User: An arginine on a helix of the transcriptional regulator MerD sits opposite a pair of glutamates on my minibinder. What surrounds it?

Target sequence: MTISMIKLPLATSVEGRYPMTISTLAKAADASIHTVRNYMAEGLIVACSRTQGGYWLFDEPALNRLILIRTAMVAGLRLQDIKPLLAALDPQDRRKINREKVLIDAQIAQNHQQLTQLSQLLEHI

Starting binder: GEEERQERLLAYIGRAAELDPEDVARLGRARGDPIAFAALAQLVENSVELGSLDSAGLRELVRAAIPILRDESLSTQERVRRMIDELERIEDEQ

Predicted starting complex, target first:
């Protein structure tokens, strides 16, 4: 089994727990709070509301977006490669989403070829 | 296998863009990068599904893609990005 076949747990098993604090959000996506704060600073993750105490709260779209980012990072993609897809999701620009997915799929296929080549090299050591 | 997959994709593109036999042959010879070729097929399929290009627009896309696919100086990612740029230009011209 290659690293590209490892699947992260999906947020679909996290029911009725919205809105979430940043700590709950980070735990649900297997990310650090520091990582989530960095993504917030870059505008990649956005809170849906604040508590009266001033704490940020997050909804299901925020969790799904974080899971997408984390899954891509674990798969070996660079954040810069997925930012255009993330930007297209906000206005739900179907044409842009479809085109950015074609680029990402091509990168995934190339990564698979590279991992296969590595596996073949290791067999000869 | 992969040859069968590439033949299915070629046939699909030929039908969707209503390519004449000369263009089908030219595209068939431009499949040296199978990942970029599959990306073209996906761009064509997405355009058909959304109705964003008619067959003339798809034909123009395919004709623009052939030199990109054959350009040995480009990486796979550069080929895909260039074909997307051509798609966007063609859509803007409609």

Advisor: Every structure and binding effect here is computed, not measured. That arginine, target R99, forms salt bridges with binder E88 and E91. Binder helix 5 also covers target L103, while helix 3 runs along R95, N98, V102 and A106. All changes are in the binder, and each variant is compared with the parent, the best design so far.

User: Say whether Q to V at position 77 with V to Y at position 80 raises predicted binding. In helix 5, Q77 touches target Q107 and hydrogen-bonds to Q110, and V80 rests on target L103.

Advisor: It doesn't; it lowers it sharply. No reliable pose emerges, but tyrosine may crowd L103, and valine cannot keep glutamine's hydrogen bond.

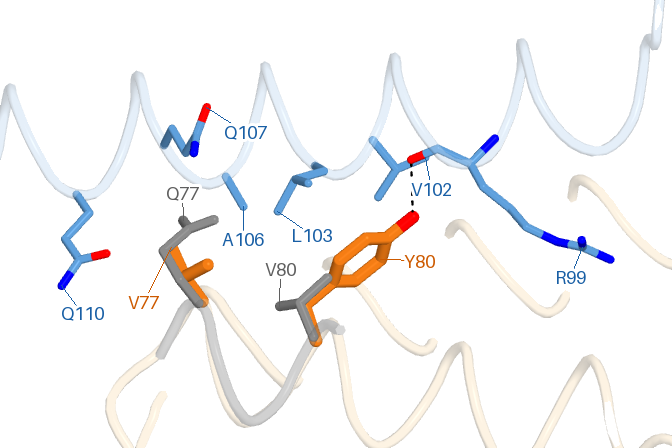
V to Y at position 80 and Q to V at position 77 near target L103 and Q110, with old side chains gray, new ones orange and target residues blue. Only one of the repeated predictions is pictured each time, with dashes for its possible hydrogen bonds; a bond that most other predictions lack is treated as absent in the text.

User: Weaker or stronger: the binder with I to P at position 35 and E to Q at position 88? I35, in helix 3, meets target A106, A109 and Q110; E88 pairs with target R99.

Advisor: Weaker, as predicted binding goes, with the placement uncertain. Proline may disturb the helix, and neutral glutamine gives up a salt bridge.

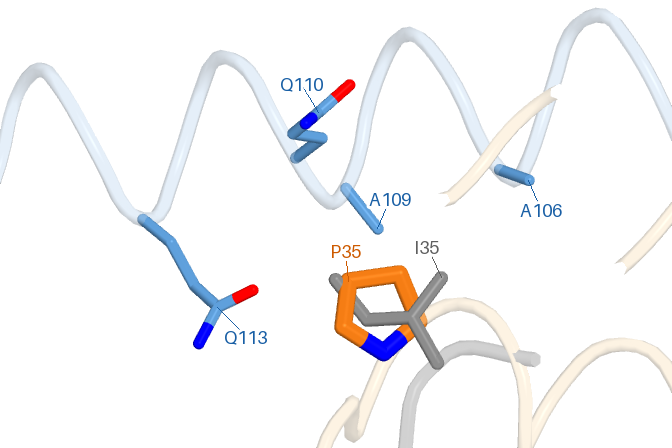
I to P at position 35, beside target A106, A109 and Q110.

User: Take I to F at position 35, Q to L at position 77 and I to W at position 84, where I84 lies against target R99 and L103. True or false: predicted binding falls below the parent's.

Advisor: True, far below. With no dependable pose, I can only infer that the aromatic rings are too bulky or that Q77's hydrogen bond is missed.

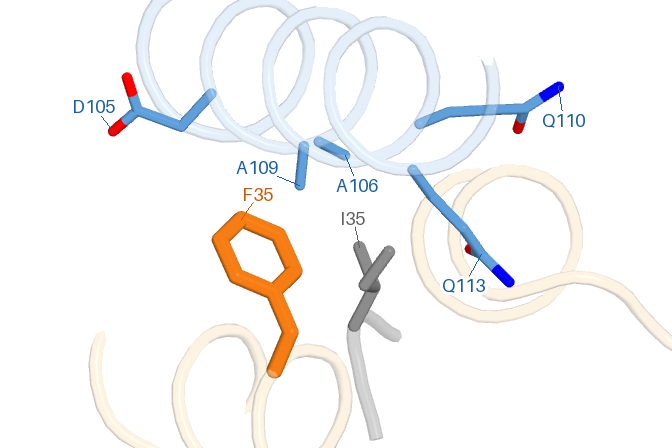
I to F at position 35, beside target A106, A109 and Q110.

User: How would A to V at position 39, Q to R at position 42 and Q to E at position 77 change the interaction? In helix 3, A39 grazes target V102 and Q42 leans on it.

Advisor: They are predicted to weaken it. The pose is unresolved; extra bulk at 39 or a charge at 77 could be responsible.

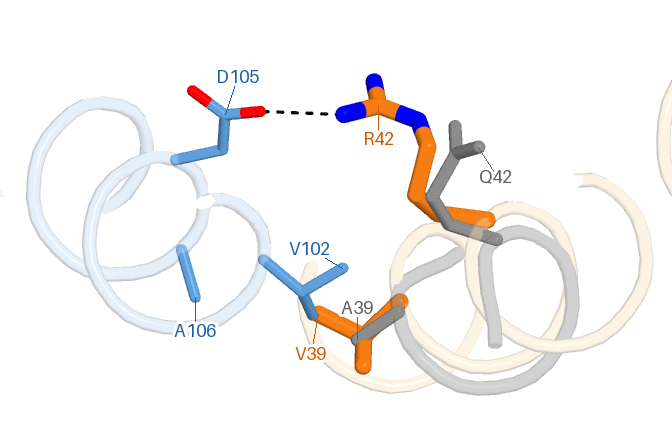
Q to R at position 42 and A to V at position 39, near target V102, D105 and A106.

User: Tag this variant better, worse or tie: I to E at position 35 with L to I at position 43. L43, in helix 3, contacts target V102.

Advisor: Worse in the prediction, with no settled pose. Glutamate probably suits the alanine patch beneath I35 poorly, though isoleucine's different branching may also matter.

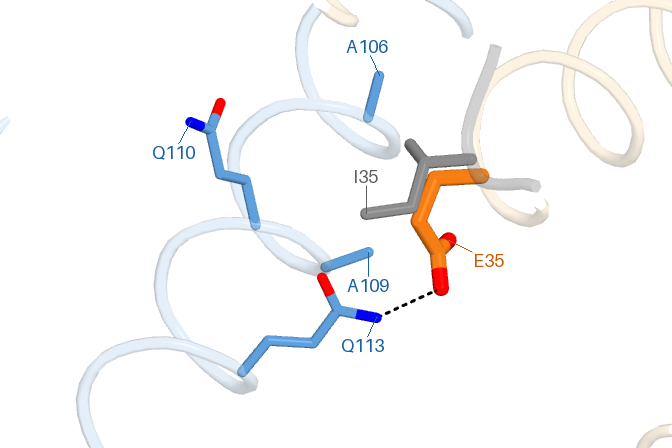
I to E at position 35, beside target A106 and A109.

User: Say whether predicted binding rises with A to Q at position 39, S to I at position 52 and V to F at position 80. S52, in a loop, just brushes target R95.

Advisor: It doesn't; it drops steeply, leaving no trustworthy pose. An aromatic at 80 again accompanies a large loss, hinting at limited room near target L103, though neither variant isolates it.

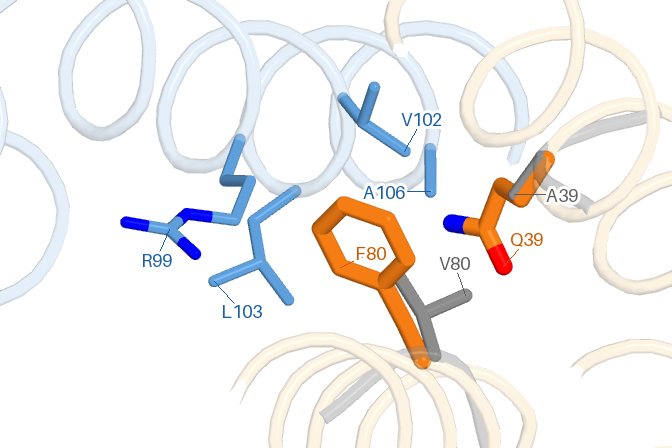
V to F at position 80 and A to Q at position 39, laid onto the parent's pose near target V102 and L103.

User: Weaker or stronger: L to K at position 43 with R to K at position 81? R81, in helix 5, forms a salt bridge with target E100 and touches L103.

Advisor: Much weaker, the prediction says, and it cannot place the binder reliably. Position 81 keeps its charge, so the likelier cause is lysine at 43 facing the target's nonpolar V102.

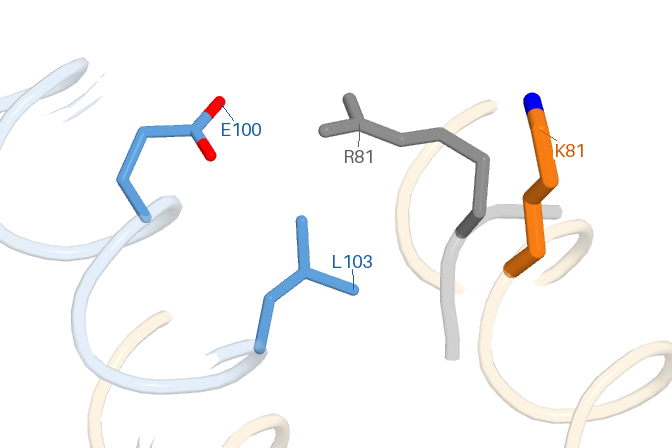
R to K at position 81, laid onto the parent's pose near target E100 and L103.

User: True or false: with L to Q at position 43 and Q to D at position 77, facing target V102 and Q107 respectively, predicted binding no longer matches the parent's.

Advisor: True, it is far weaker. No clear pose shows why, but glutamine offers V102 less nonpolar surface, and aspartate is short and unfavorable in helices.

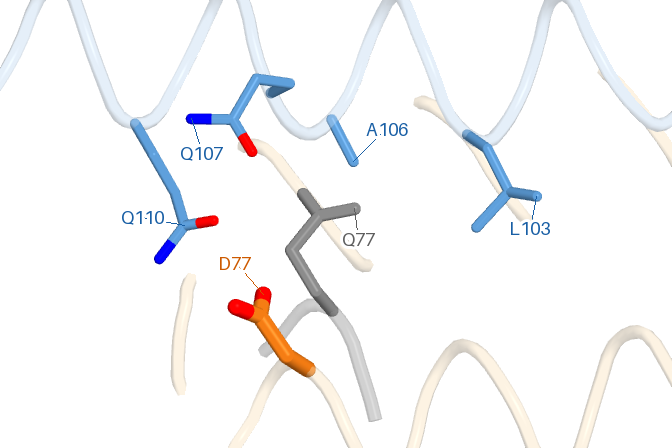
Q to D at position 77, laid onto the parent's pose near target Q107 and Q110.

User: How would D to P at position 20 and Q to R at position 42 change the interaction? D20 is in a loop without lasting target contact; Q42 meets target V102.

Advisor: They are predicted to strengthen it greatly, and this variant becomes the parent. R42 still meets V102 and P20 has no steady partner, so contacts don't explain the gain. Proline may stiffen the loop, or arginine may help in a way its earlier companion changes masked.

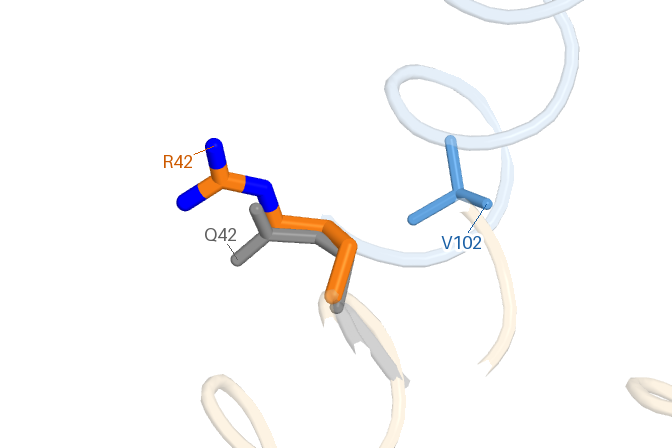
Q to R at position 42, beside target V102.

User: Better, worse or tie: L to Y at position 43, I to D at position 84 and E to K at position 91? The old residues contact target V102, R99 with L103, and R99, respectively.

Advisor: Far worse by prediction, with no convincing pose. Aspartate probably leaves L103 poorly covered, lysine may repel R99, and tyrosine may crowd V102.

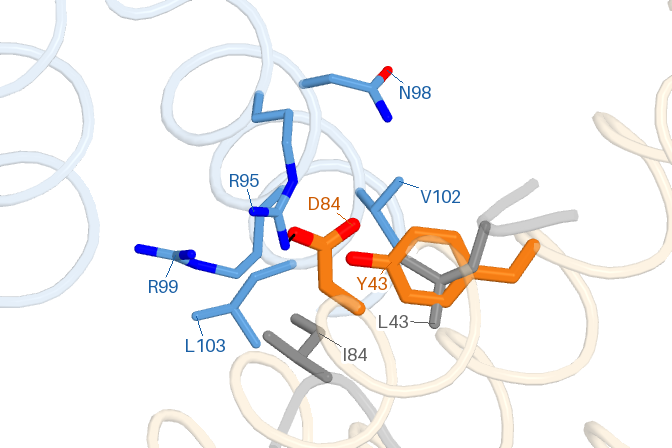
I to D at position 84 and L to Y at position 43, near target R99, V102 and L103.

User: Say whether L to I at position 50 with V to T at position 80 raises predicted binding. L50, in helix 3, lies against target R94 and R95, and V80 against target L103.

Advisor: It doesn't; it is about flat, so the parent stays. I50 keeps only R95, T80 keeps L103, and binder R42 loses target V102. Threonine's valine-like shape probably lets it fit.

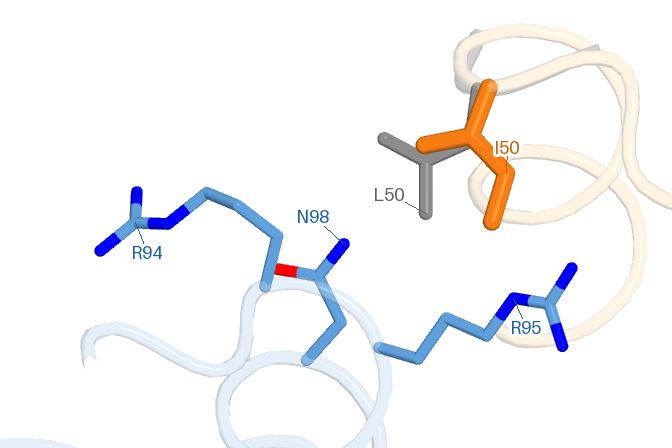
L to I at position 50, beside target R94, R95 and N98.

User: Weaker or stronger: V to T at position 80, now with E to D at position 88, which shortens a salt-bridge partner of target R99?

Advisor: Stronger in the prediction, and both changes carry forward. T80 holds target L103 and D88 keeps the R99 bridge, although binder R81 loses its bridge to target E100. Since T80 also appears in a tie, the shorter acid may be what helps, but neither change is tested alone.

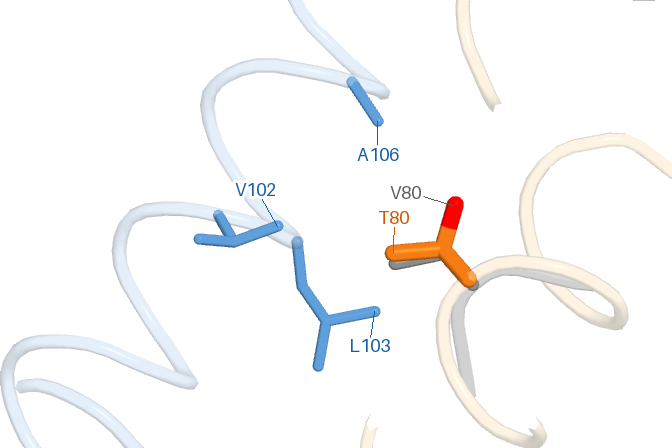
V to T at position 80, beside target V102, L103 and A106.

User: Consider E to I at position 2 and L to E at position 50. E2, in helix 1, has no steady target contact; L50 now touches target R94. True or false: predicted binding falls.

Advisor: False; it is about equal, and the parent stays. I2 finds no stable partner, while E50 touches target R95 and hydrogen-bonds to N98. Binder T80 gains target V102 and the R81 bridge returns, but binder N46 and D88 lose packing against target N98 and R99, respectively. These shifts may cancel.

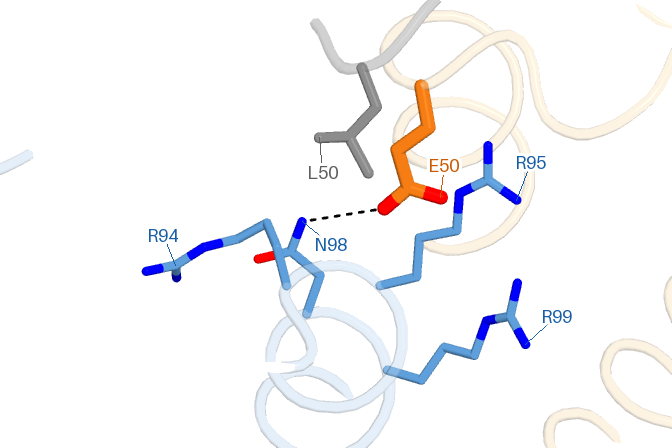
L to E at position 50, beside target R94, R95 and N98.

User: How would A to S at position 39, Q to M at position 77 and D to E at position 85 change the interaction? A39 skims target V102, Q77 now hydrogen-bonds to target Q107, and D85, in helix 5, has no persistent target contact.

Advisor: They are expected to strengthen it, making this the parent. M77 spreads across target L103, A106 and Q107, S39 lightly touches target V102 and A106, and E85 stays unengaged. Methionine's flexible, nonpolar reach is a plausible cause, though the other changes may contribute.

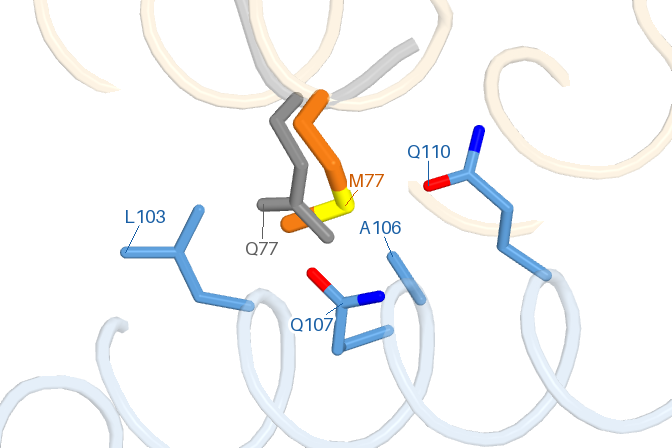
Q to M at position 77, beside target L103, A106 and Q107.

User: Tag I to Y at position 84 with L to T at position 87 as better, worse or tie. Both old residues, in helix 5, rest on target R99, and I84 also on target L103.

Advisor: Worse, by prediction. Both positions keep those partners, and Y84 adds a hydrogen bond to target E100. Binder N46 hydrogen-bonds to the target's N98 backbone and T80 reaches target A106, but M77 loses target L103. The added bonds apparently cannot repay poorer nonpolar packing.

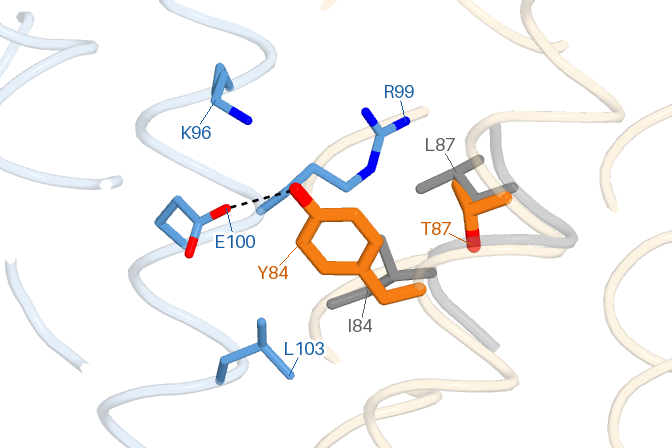
I to Y at position 84 and L to T at position 87, near target R99, E100 and L103.

User: Say whether M to L at position 77 with I to M at position 84 raises predicted binding. Both old residues touch target L103.

Advisor: It doesn't; it lowers it. M84 retains target R99 and L103, while L77 keeps target A106 and Q107 but misses L103. Leucine may lack the reach, or methionine at 84 may pack less firmly.

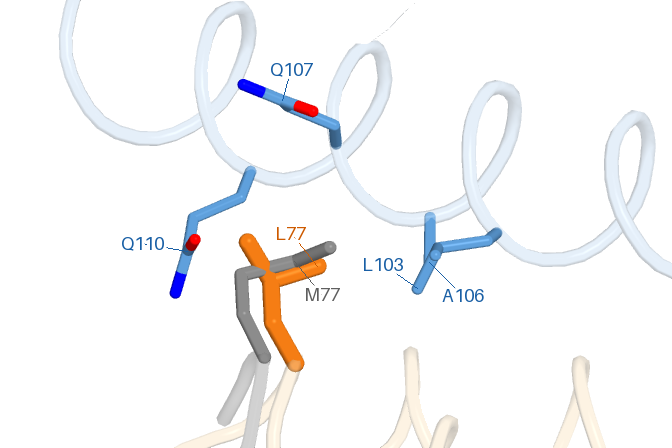
M to L at position 77, beside target L103, A106 and Q107.

User: Which design comes out best?

Advisor: The one carrying P20, S39, R42, M77, T80, E85 and D88. It is predicted to bind far better than the start, with a confidently modelled interface.

Final binder: GEEERQERLLAYIGRAAELPPEDVARLGRARGDPIAFASLARLVENSVELGSLDSAGLRELVRAAIPILRDESLSTMERTRRMIEELDRIEDEQ

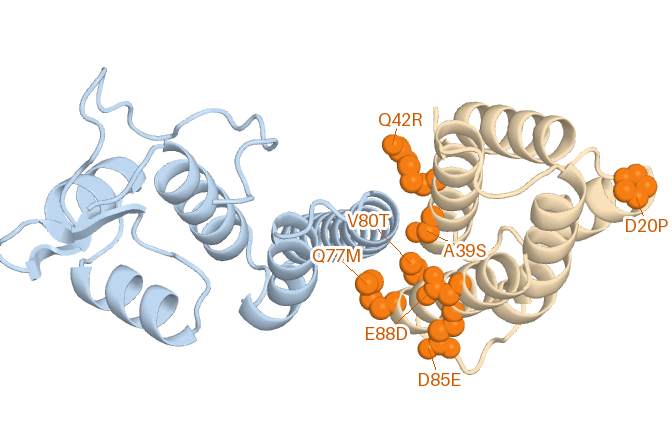
The final complex, with the target pale blue, the binder pale orange and side chains that differ from the start as orange spheres.

User: What does this target want from a binder?

Advisor: The predictions favor acids at binder positions 88 and 91, where aspartate and glutamate bridge to target R95 and R99, with L87 alongside R99. Further along, they favor nonaromatic, nonpolar side chains: I35 on target A106 and A109, L43 on V102, I84 on R99 and L103, and M77 reaching from L103 to Q107. Position 80 suits a small threonine or valine, while position 50 appears tolerant. P20 and R42 are favored as a pair, for reasons the contacts leave open.

They disfavor aromatics at 35, 43, 80 and 84, charged or polar replacements at 35, 43 and 84, proline at 35, acids at 77, and removing the acids facing R99. Each of those cautions is inferred from variants with several changes at once.